Scientist: The starting design is a 69-residue minibinder against a SprT-like domain-containing protein from Archaeoglobaceae.

The target sequence is: MRVVVKSKRIPKKLEEEVKKVIKRYFPEIDGVLLYYTGSAYGKYLRDWKIALNPIILKKPKRILYHTVAHEVTHLIQWQQEKVRSKALKTEYSFLYTQRIPKGEKACEIWTYARHPDLVAPSYYLSVELKKLPNSKKFLSAGIEFYEERSFEIHRLAKKAIKLRERGVRNYIKWFLNELNSIFG

The starting binder is: MVFEPNMSKEGRVRVVERLFKKYKSQMTEEEIKELKELIKELKSKKEKKAIIEVYDKFMEKFWEFFKKL

Predicted starting complex, target first:
């Protein structure tokens, strides 16, 4: 597994953390090209290219890991046909039963479904969660909440994926409702 | 000193105790024994590095149990 740094603005420590995340949680990924971005915590560019803001090194480990994993999940959304045969030989084969859907909300659900360590606050889910009764608790939840609830949230993400596989079109809404109950 | 938010020792103890209490009835006797010992060890540590290390051990062991459910 190889991380190829394409900007002098990427610290060695960030390269090391990206290697750790991919090696531990994404065994189907052989490598990435790592670029700098200052306009977001992370971006998926194209092909095997991700961009990260080094400021995430100053965030809690859970936020750093989630940020990296979110962009690698985007990479998978676009490259899944090229990594599927390897992925089917790993513990993550259950994620590849069907084509992984594109989009930011799906990206978060597939990130959460990968491992509890990758569960973190999500801007993309928060927009929809604000419409639900327990939304204020969502905004106030701290790192302790996510450390405690990550296992349940991970399991809910896996259930949402299974619901989609069984033809439930509103699986994202189901997931958001269940997630809202956890904040309640 | 003002710095990035980190979970305190007390917060880590709260997390592991809540997880243990919630899922204890679904654990084997061996799992209960191992996790209880890690909670005891966590409470005894004074140095930040040691606290984090024991906390991470608890979370890894808990995950091995949890993924079987």
């Amino acid at each position: 597994m190889r991380v190829v740094v394409k900007s002098k603005r990427i610290p060695k420590k960030l390269e090391e953390e990206v290697k750790k995340v991919i090696k531990r949680y994404f065994p189907e990924i052989d490598g990435v090209l790592l670029y700098y971005t200052g306009s977001a915590y992370g971006k998926y560019l194209r092909d095997w290219k991700i961009a990260l803001n080094p400021i995430i090194l100053k965030k809690p480990k859970r936020i750093l890991y989630h940020t990296v994993a979110h962009e690698v999940t985007h990479l998978i959304q676009w490259q899944q046909e090229k990594v599927r045969s390897k992925a089917l030989k790993t513990e993550y084969s259950f994620l590849y039963t069907q084509r992984i859907p594109k989009g930011e909300k799906a990206c978060e659900i597939w990130t959460y479904a990968r491992h509890p360590d990758l569960v973190a606050p999500s801007y993309y889910l928060s927009v929809e969660l604000k419409k639900l009764p327990n939304s204020k608790k969502f905004l106030s939840a701290g790192i302790e909440f996510y450390e405690e609830r990550s296992f349940e949230i991970h399991r809910l993400a896996k259930k949402a994926i299974k619901l989609r596989e069984r033809g439930v079109r509103n699986y994202i809404k189901w997931f958001l409702n269940e997630l809202n109950s956890i904040f309640g | 000193m003002v710095f990035e938010p980190n979970m305190s020792k007390e917060g880590r103890v709260r997390v592991v105790e809540r997880l243990f209490k919630k899922y204890k009835s679904q654990m084997t006797e061996e799992e209960i024994k191992e996790l209880k010992e890690l909670i005891k060890e966590l409470k005894s540590k004074k140095e930040k590095k040691a606290i984090i290390e024991v906390y991470d051990k608890f979370m890894e062991k808990f995950w091995e149990f949890f993924k079987k459910l």

How does it sit?

Colleague: Its first and third helices lie against a mostly helical patch. From the first, V15 touches the target's E144, E147 and E148, while R14, R18 and K22 form salt bridges with target glutamates. Binder residues L19, M59, F62, W63 and F66 gather around the target's F151. Every structure and binding effect here is computed, not measured.

Scientist: Taking that design as the reference, the first step changes binder V to P at position 15 and R to Y at position 18. R18 pairs with the target's E144 and E148. What happens?

Colleague: A large predicted loss. The binder shifts, bringing its V2 against the target's E17, K61 and L64. P15 loses the target's E144, and Y18 trades the salt bridges for a hydrogen bond to the target's R149. Proline lacks the backbone hydrogen a helix needs, making it a plausible culprit.

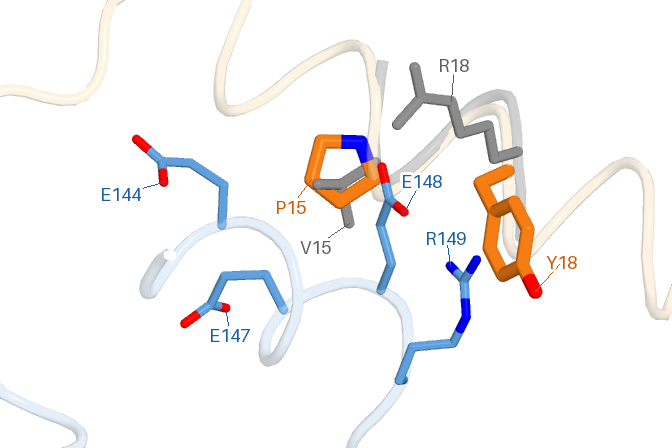
V to P at position 15 and R to Y at position 18 near target E144, E147, E148 and R149, with old side chains gray, new ones orange and target residues blue. Here and below, any dashes link polar atoms that lie close in one sampled model; the text follows the consensus of the predictions, so the two can differ.

Scientist: Next come G to R at position 11 and F to V at position 66. G11 grazes the target's E144, and F66 lies against its F151 and R155.

Colleague: The pair is predicted to weaken binding sharply, with no reliable placement for the binder. Valine probably cannot cover what the ring did, and arginine may crowd the space glycine leaves.

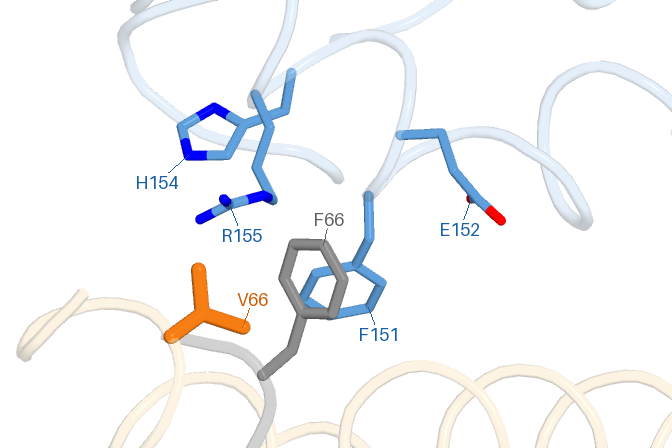
F to V at position 66, beside target F151 and R155.

Scientist: What about R to E at position 18, reversing the charge facing the target's E144 and E148, with L to I at position 69, which only brushes its R155?

Colleague: Predicted binding is essentially unchanged, so the reference stays. E18 still touches the target's E148, despite their like charges, and I69 remains peripheral. The R18 salt bridges therefore look dispensable, which adds to the suspicion on proline earlier.

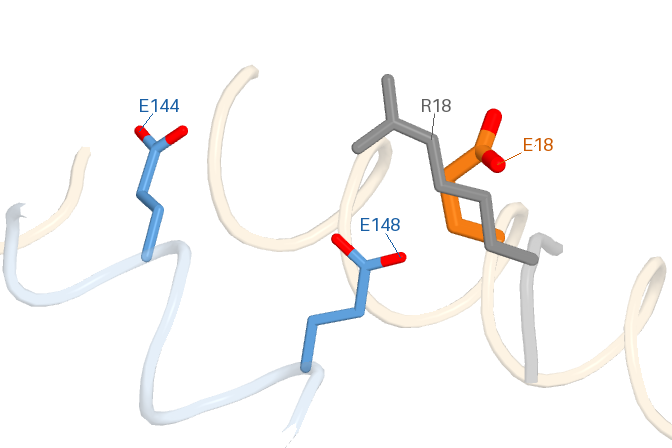
R to E at position 18, with target E144 and E148.

Scientist: Suppose we take E to W at position 4 and L to W at position 19. E4, in a loop, skims the target's P60, while L19 meets its E148 and F151.

Colleague: That gives a heavy predicted loss and an uncertain binding arrangement. Tryptophan may be too bulky for leucine's place against F151, though the loop mutation could also contribute.

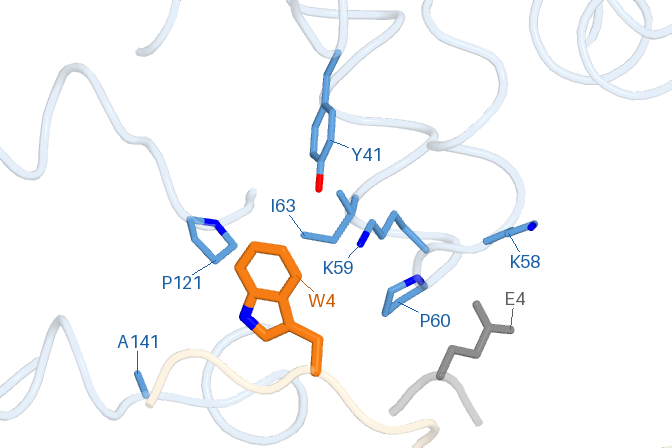
E to W at position 4, overlaid near target P60, I63 and P121.

Scientist: In the third helix, try M to Y at position 59 and W to Q at position 63. Both touch the target's F151; W63 also reaches its P116 and H154 and hydrogen-bonds to its H115.

Colleague: Predicted binding falls steeply, and no dependable complex emerges. Glutamine can hydrogen-bond but lacks tryptophan's broad surface, and a rigid tyrosine may fit less easily than flexible methionine.

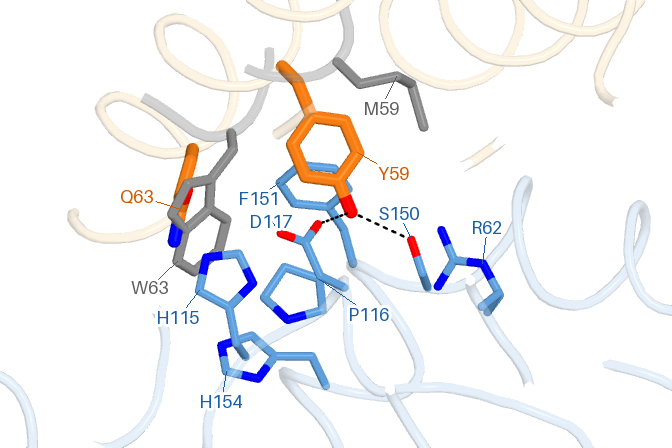
M to Y at position 59 and W to Q at position 63, near target H115, P116, F151 and H154.

Scientist: And R to Q at position 14 with F to N at position 62? R14 forms a salt bridge with the target's E144, and F62 rests on its F151.

Colleague: The predicted loss is large, with the binder's position unresolved. The step removes both a charge pair and a nonpolar contact, so either could be responsible.

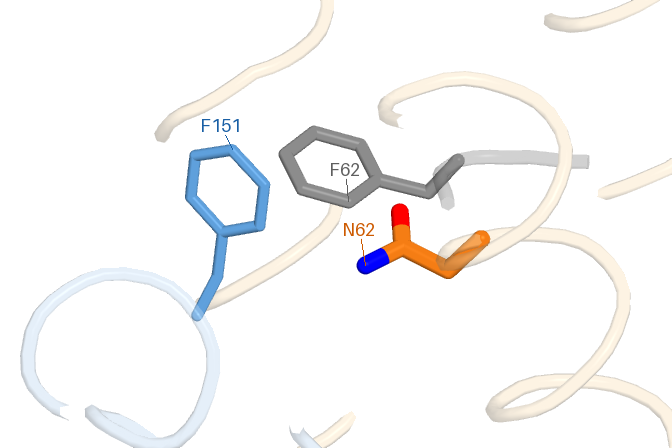
F to N at position 62, next to target F151.

Scientist: Another step takes R to A at position 14, again the partner of the target's E144, and F to M at position 66, against its F151 and R155.

Colleague: It is predicted to weaken binding greatly, leaving no trustworthy fit. Alanine cannot form the salt bridge, and methionine, though hydrophobic, has no flat ring. Both losses seem plausible causes.

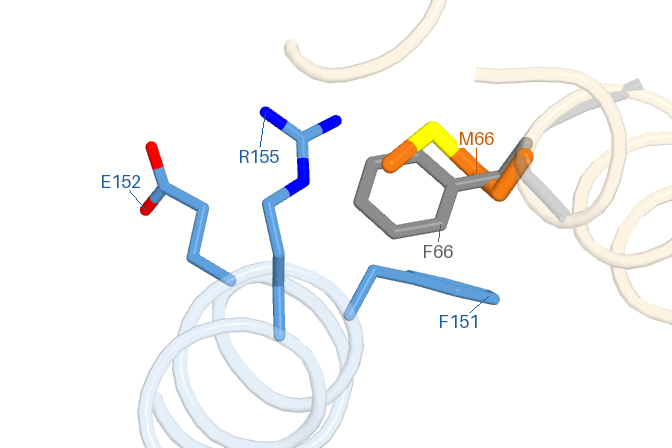
F to M at position 66, overlaid beside target F151 and R155.

Scientist: How about Y to F at position 55 and F to Y at position 62? Y55 touches and hydrogen-bonds to the target's E147, while F62 contacts its F151.

Colleague: Just removing one hydroxyl and adding another brings a major predicted loss, and the docking becomes uncertain. Position 55 may need its hydrogen bond, or position 62 may not tolerate a polar tip.

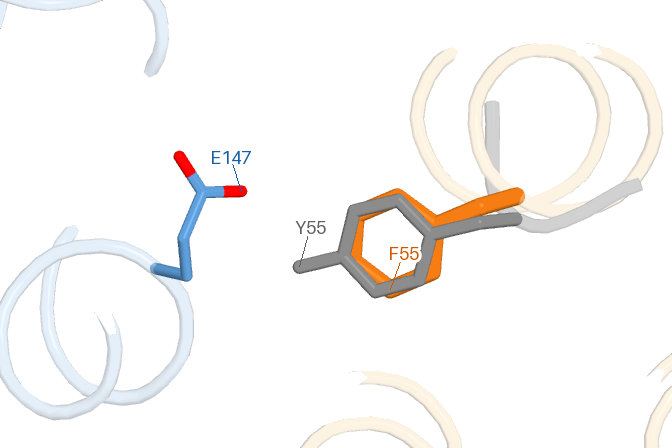
Y to F at position 55, overlaid with target E147.

Scientist: Then D to Y at position 56, which has slight contact with the target's K61, and M to K at position 59, beside its F151.

Colleague: Binding is predicted to be far weaker, with no settled orientation. Lysine would bring charge into a nonpolar cluster, and tyrosine removes a negative charge near the target's lysine. Either might be costly.

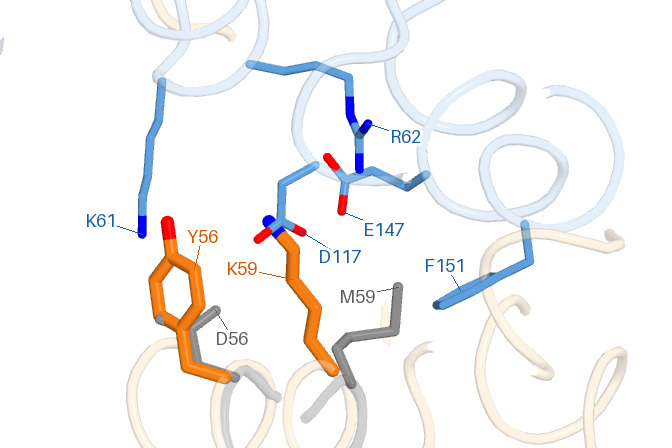
D to Y at position 56 and M to K at position 59, overlaid near target K61, E147 and F151.

Scientist: Consider E to Y at position 4 and L to M at position 69. The old residues only graze the target, at P60 and R155 respectively.

Colleague: This is a predicted gain, and both mutations enter the reference. Y4 nestles against the target's P60, I63, P121 and G142, while M69 stays marginal. The ring covering that largely nonpolar patch is the likelier explanation, though it is not tested alone. Since a ring fits there, the earlier tryptophan pair may have suffered mainly at position 19.

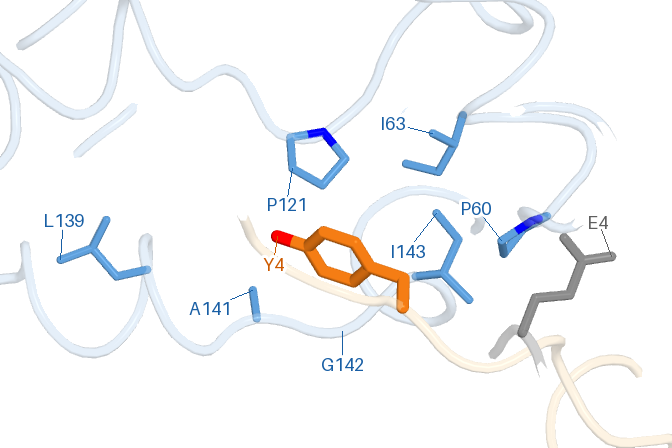
E to Y at position 4, overlaid among target P60, I63, P121 and G142.

Scientist: From that reference, we take V to A at position 15 and K to H at position 22. V15 touches the target's E144, E147 and E148, and K22 pairs with its E152.

Colleague: A severe predicted loss follows, without a credible bound arrangement. Alanine probably leaves a gap, and histidine, shorter and mostly neutral, is a poor substitute in a salt bridge.

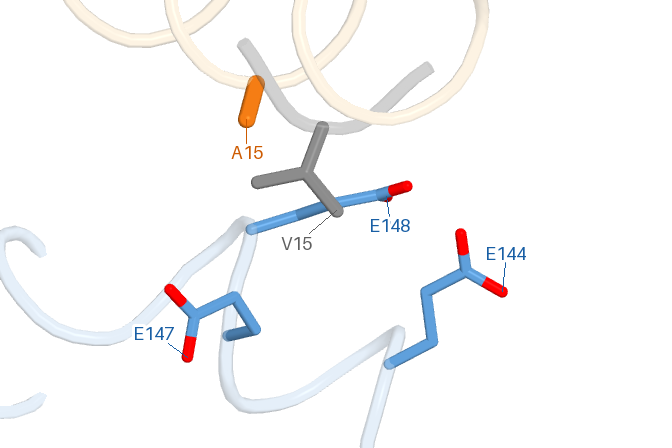
V to A at position 15, facing target E144, E147 and E148.

Scientist: What of G to E at position 11, just by the target's E144, with W to F at position 63, which spans its H115, P116, F151 and H154?

Colleague: Together they are predicted to weaken binding drastically, and the placement is unreliable. Phenylalanine is smaller and lacks tryptophan's hydrogen-bonding nitrogen. Position 11 may also be short of room, since both charges tried there accompany losses.

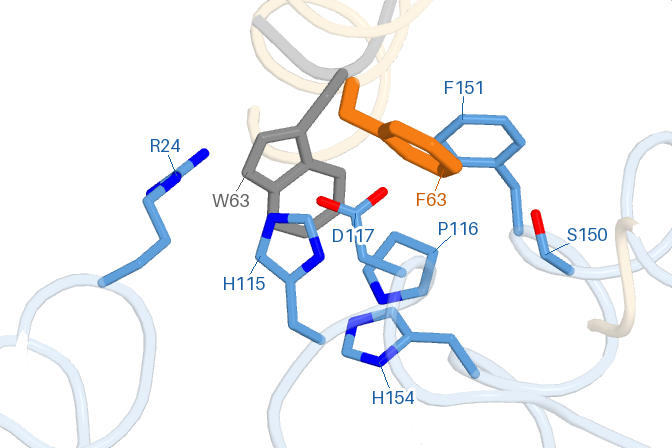
W to F at position 63, overlaid near target H115, P116, F151 and H154.

Scientist: Now N to F at position 6, in the loop against the target's P60, and Y to H at position 55, the hydrogen-bond partner of its E147.

Colleague: The predicted loss is again large, and the complex is poorly defined. Histidine may not reach as tyrosine does, or phenylalanine may crowd the loop.

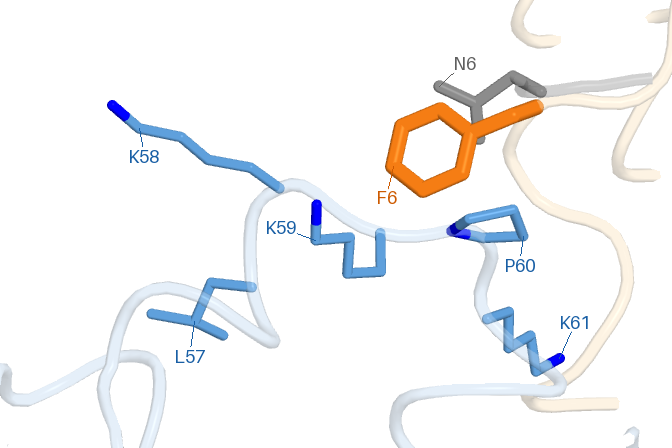
N to F at position 6, overlaid by target K59, P60 and K61.

Scientist: And N to D at position 6 with E to R at position 60? N6 touches the target's P60, and E60 makes a salt bridge with its R24.

Colleague: They are predicted to strengthen binding, and both join the reference. D6 keeps the contact with P60, although binder Y4 loses its own. R60 gives up the salt bridge and sits near the target's positive R24 and K61. The contacts do not explain the gain; perhaps aspartate suits the lysines flanking P60.

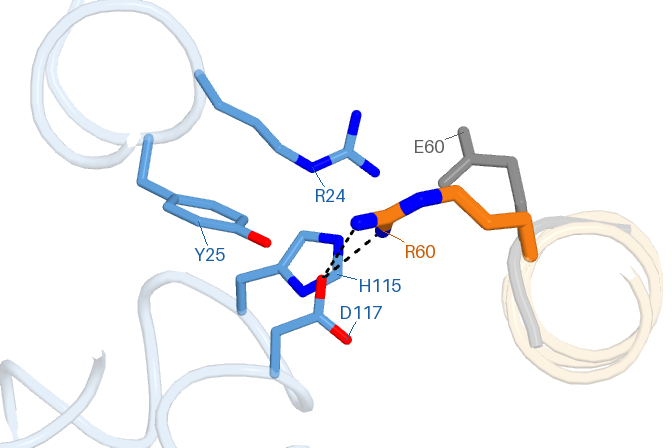
E to R at position 60, near target R24, Y25, H115 and D117.

Scientist: Next, F to E at position 3, which brushes the target's K59, and V to Y at position 15, against its E144, E147 and E148.

Colleague: Predicted binding drops a long way, with no convincing placement. Tyrosine may be too large there. Proline, alanine and tyrosine all accompany losses, suggesting a snug fit for valine, though each comes with a second mutation.

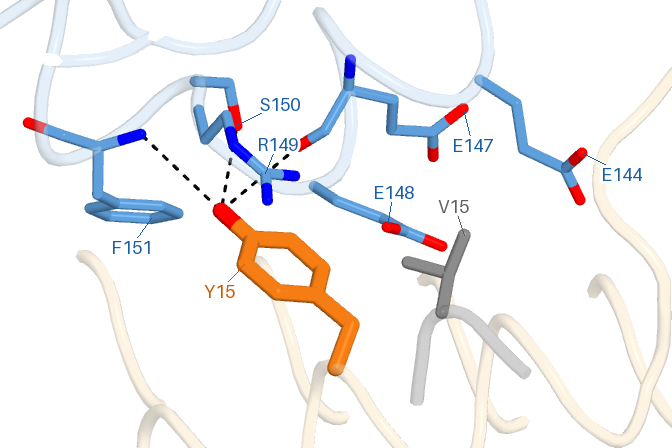
V to Y at position 15, with target E144, E147 and E148.

Scientist: Take R to H at position 60, near the target's R24 and K61, and F to L at position 66. F66 touches its F151 and R155, with a backbone hydrogen bond to the latter.

Colleague: That is a large predicted loss. H60 has no consistent target contact. L66 keeps F151 and the backbone bond but no longer lies against R155, and binder W63 loses the target's H115. As with valine and methionine, the missing ring may loosen this end of the helix.

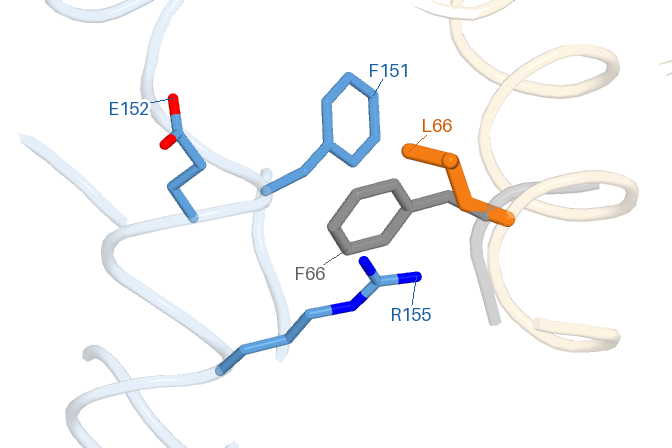
F to L at position 66, beside target F151, E152 and R155.

Scientist: What about Y to R at position 55, which hydrogen-bonds to the target's E147, and M to Q at position 59, on its F151?

Colleague: The step is predicted to weaken binding substantially. Yet R55 forms a salt bridge with E147, Q59 hydrogen-bonds to it while still touching F151, and binder M7 gains the target's I143. The new polar bonds may not repay the lost ring contact and the cost of shedding water.

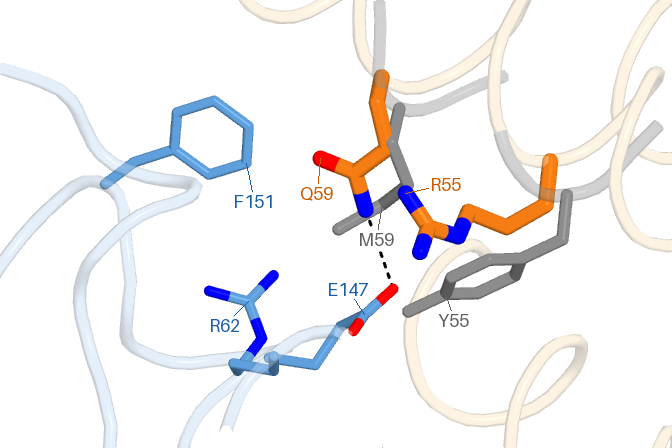
Y to R at position 55 and M to Q at position 59, near target R62, E147 and F151.

Scientist: Which design comes out best overall?

Colleague: The one carrying E to Y at position 4, N to D at position 6, E to R at position 60 and L to M at position 69. It shows a large predicted gain over the start, with a confidently modelled interface.

Its sequence is: MVFYPDMSKEGRVRVVERLFKKYKSQMTEEEIKELKELIKELKSKKEKKAIIEVYDKFMRKFWEFFKKM

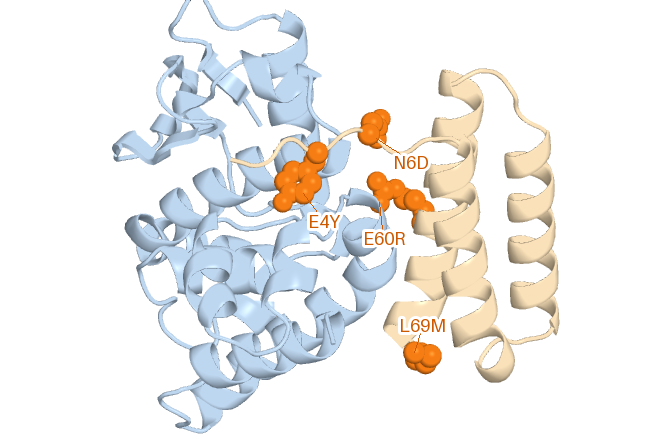
The whole final complex, with the target pale blue, the binder pale orange and side chains that differ from the start as orange spheres.

Scientist: So what does this target want from a binder?

Colleague: The predictions favor a nonpolar cluster around the target's F151, made of binder L19, M59, F62, W63 and F66, with W63 also bonding to the target's H115 and F66 reaching its R155. Along the acidic stretch, they favor compact V15, Y55 hydrogen-bonding to the target's E147, and positive R14 and K22 facing its E144 and E152. Position 18 appears more forgiving.

The predicted gains come at the edges, from steps that include tyrosine at binder position 4, by the target's P121 and G142, and aspartate at position 6, by its P60. Because mutations come in pairs, individual preferences remain inferences. The predictions argue against proline in the first helix, larger residues at position 11, resizing the central side chains, and trading nonpolar contact for extra polar bonds.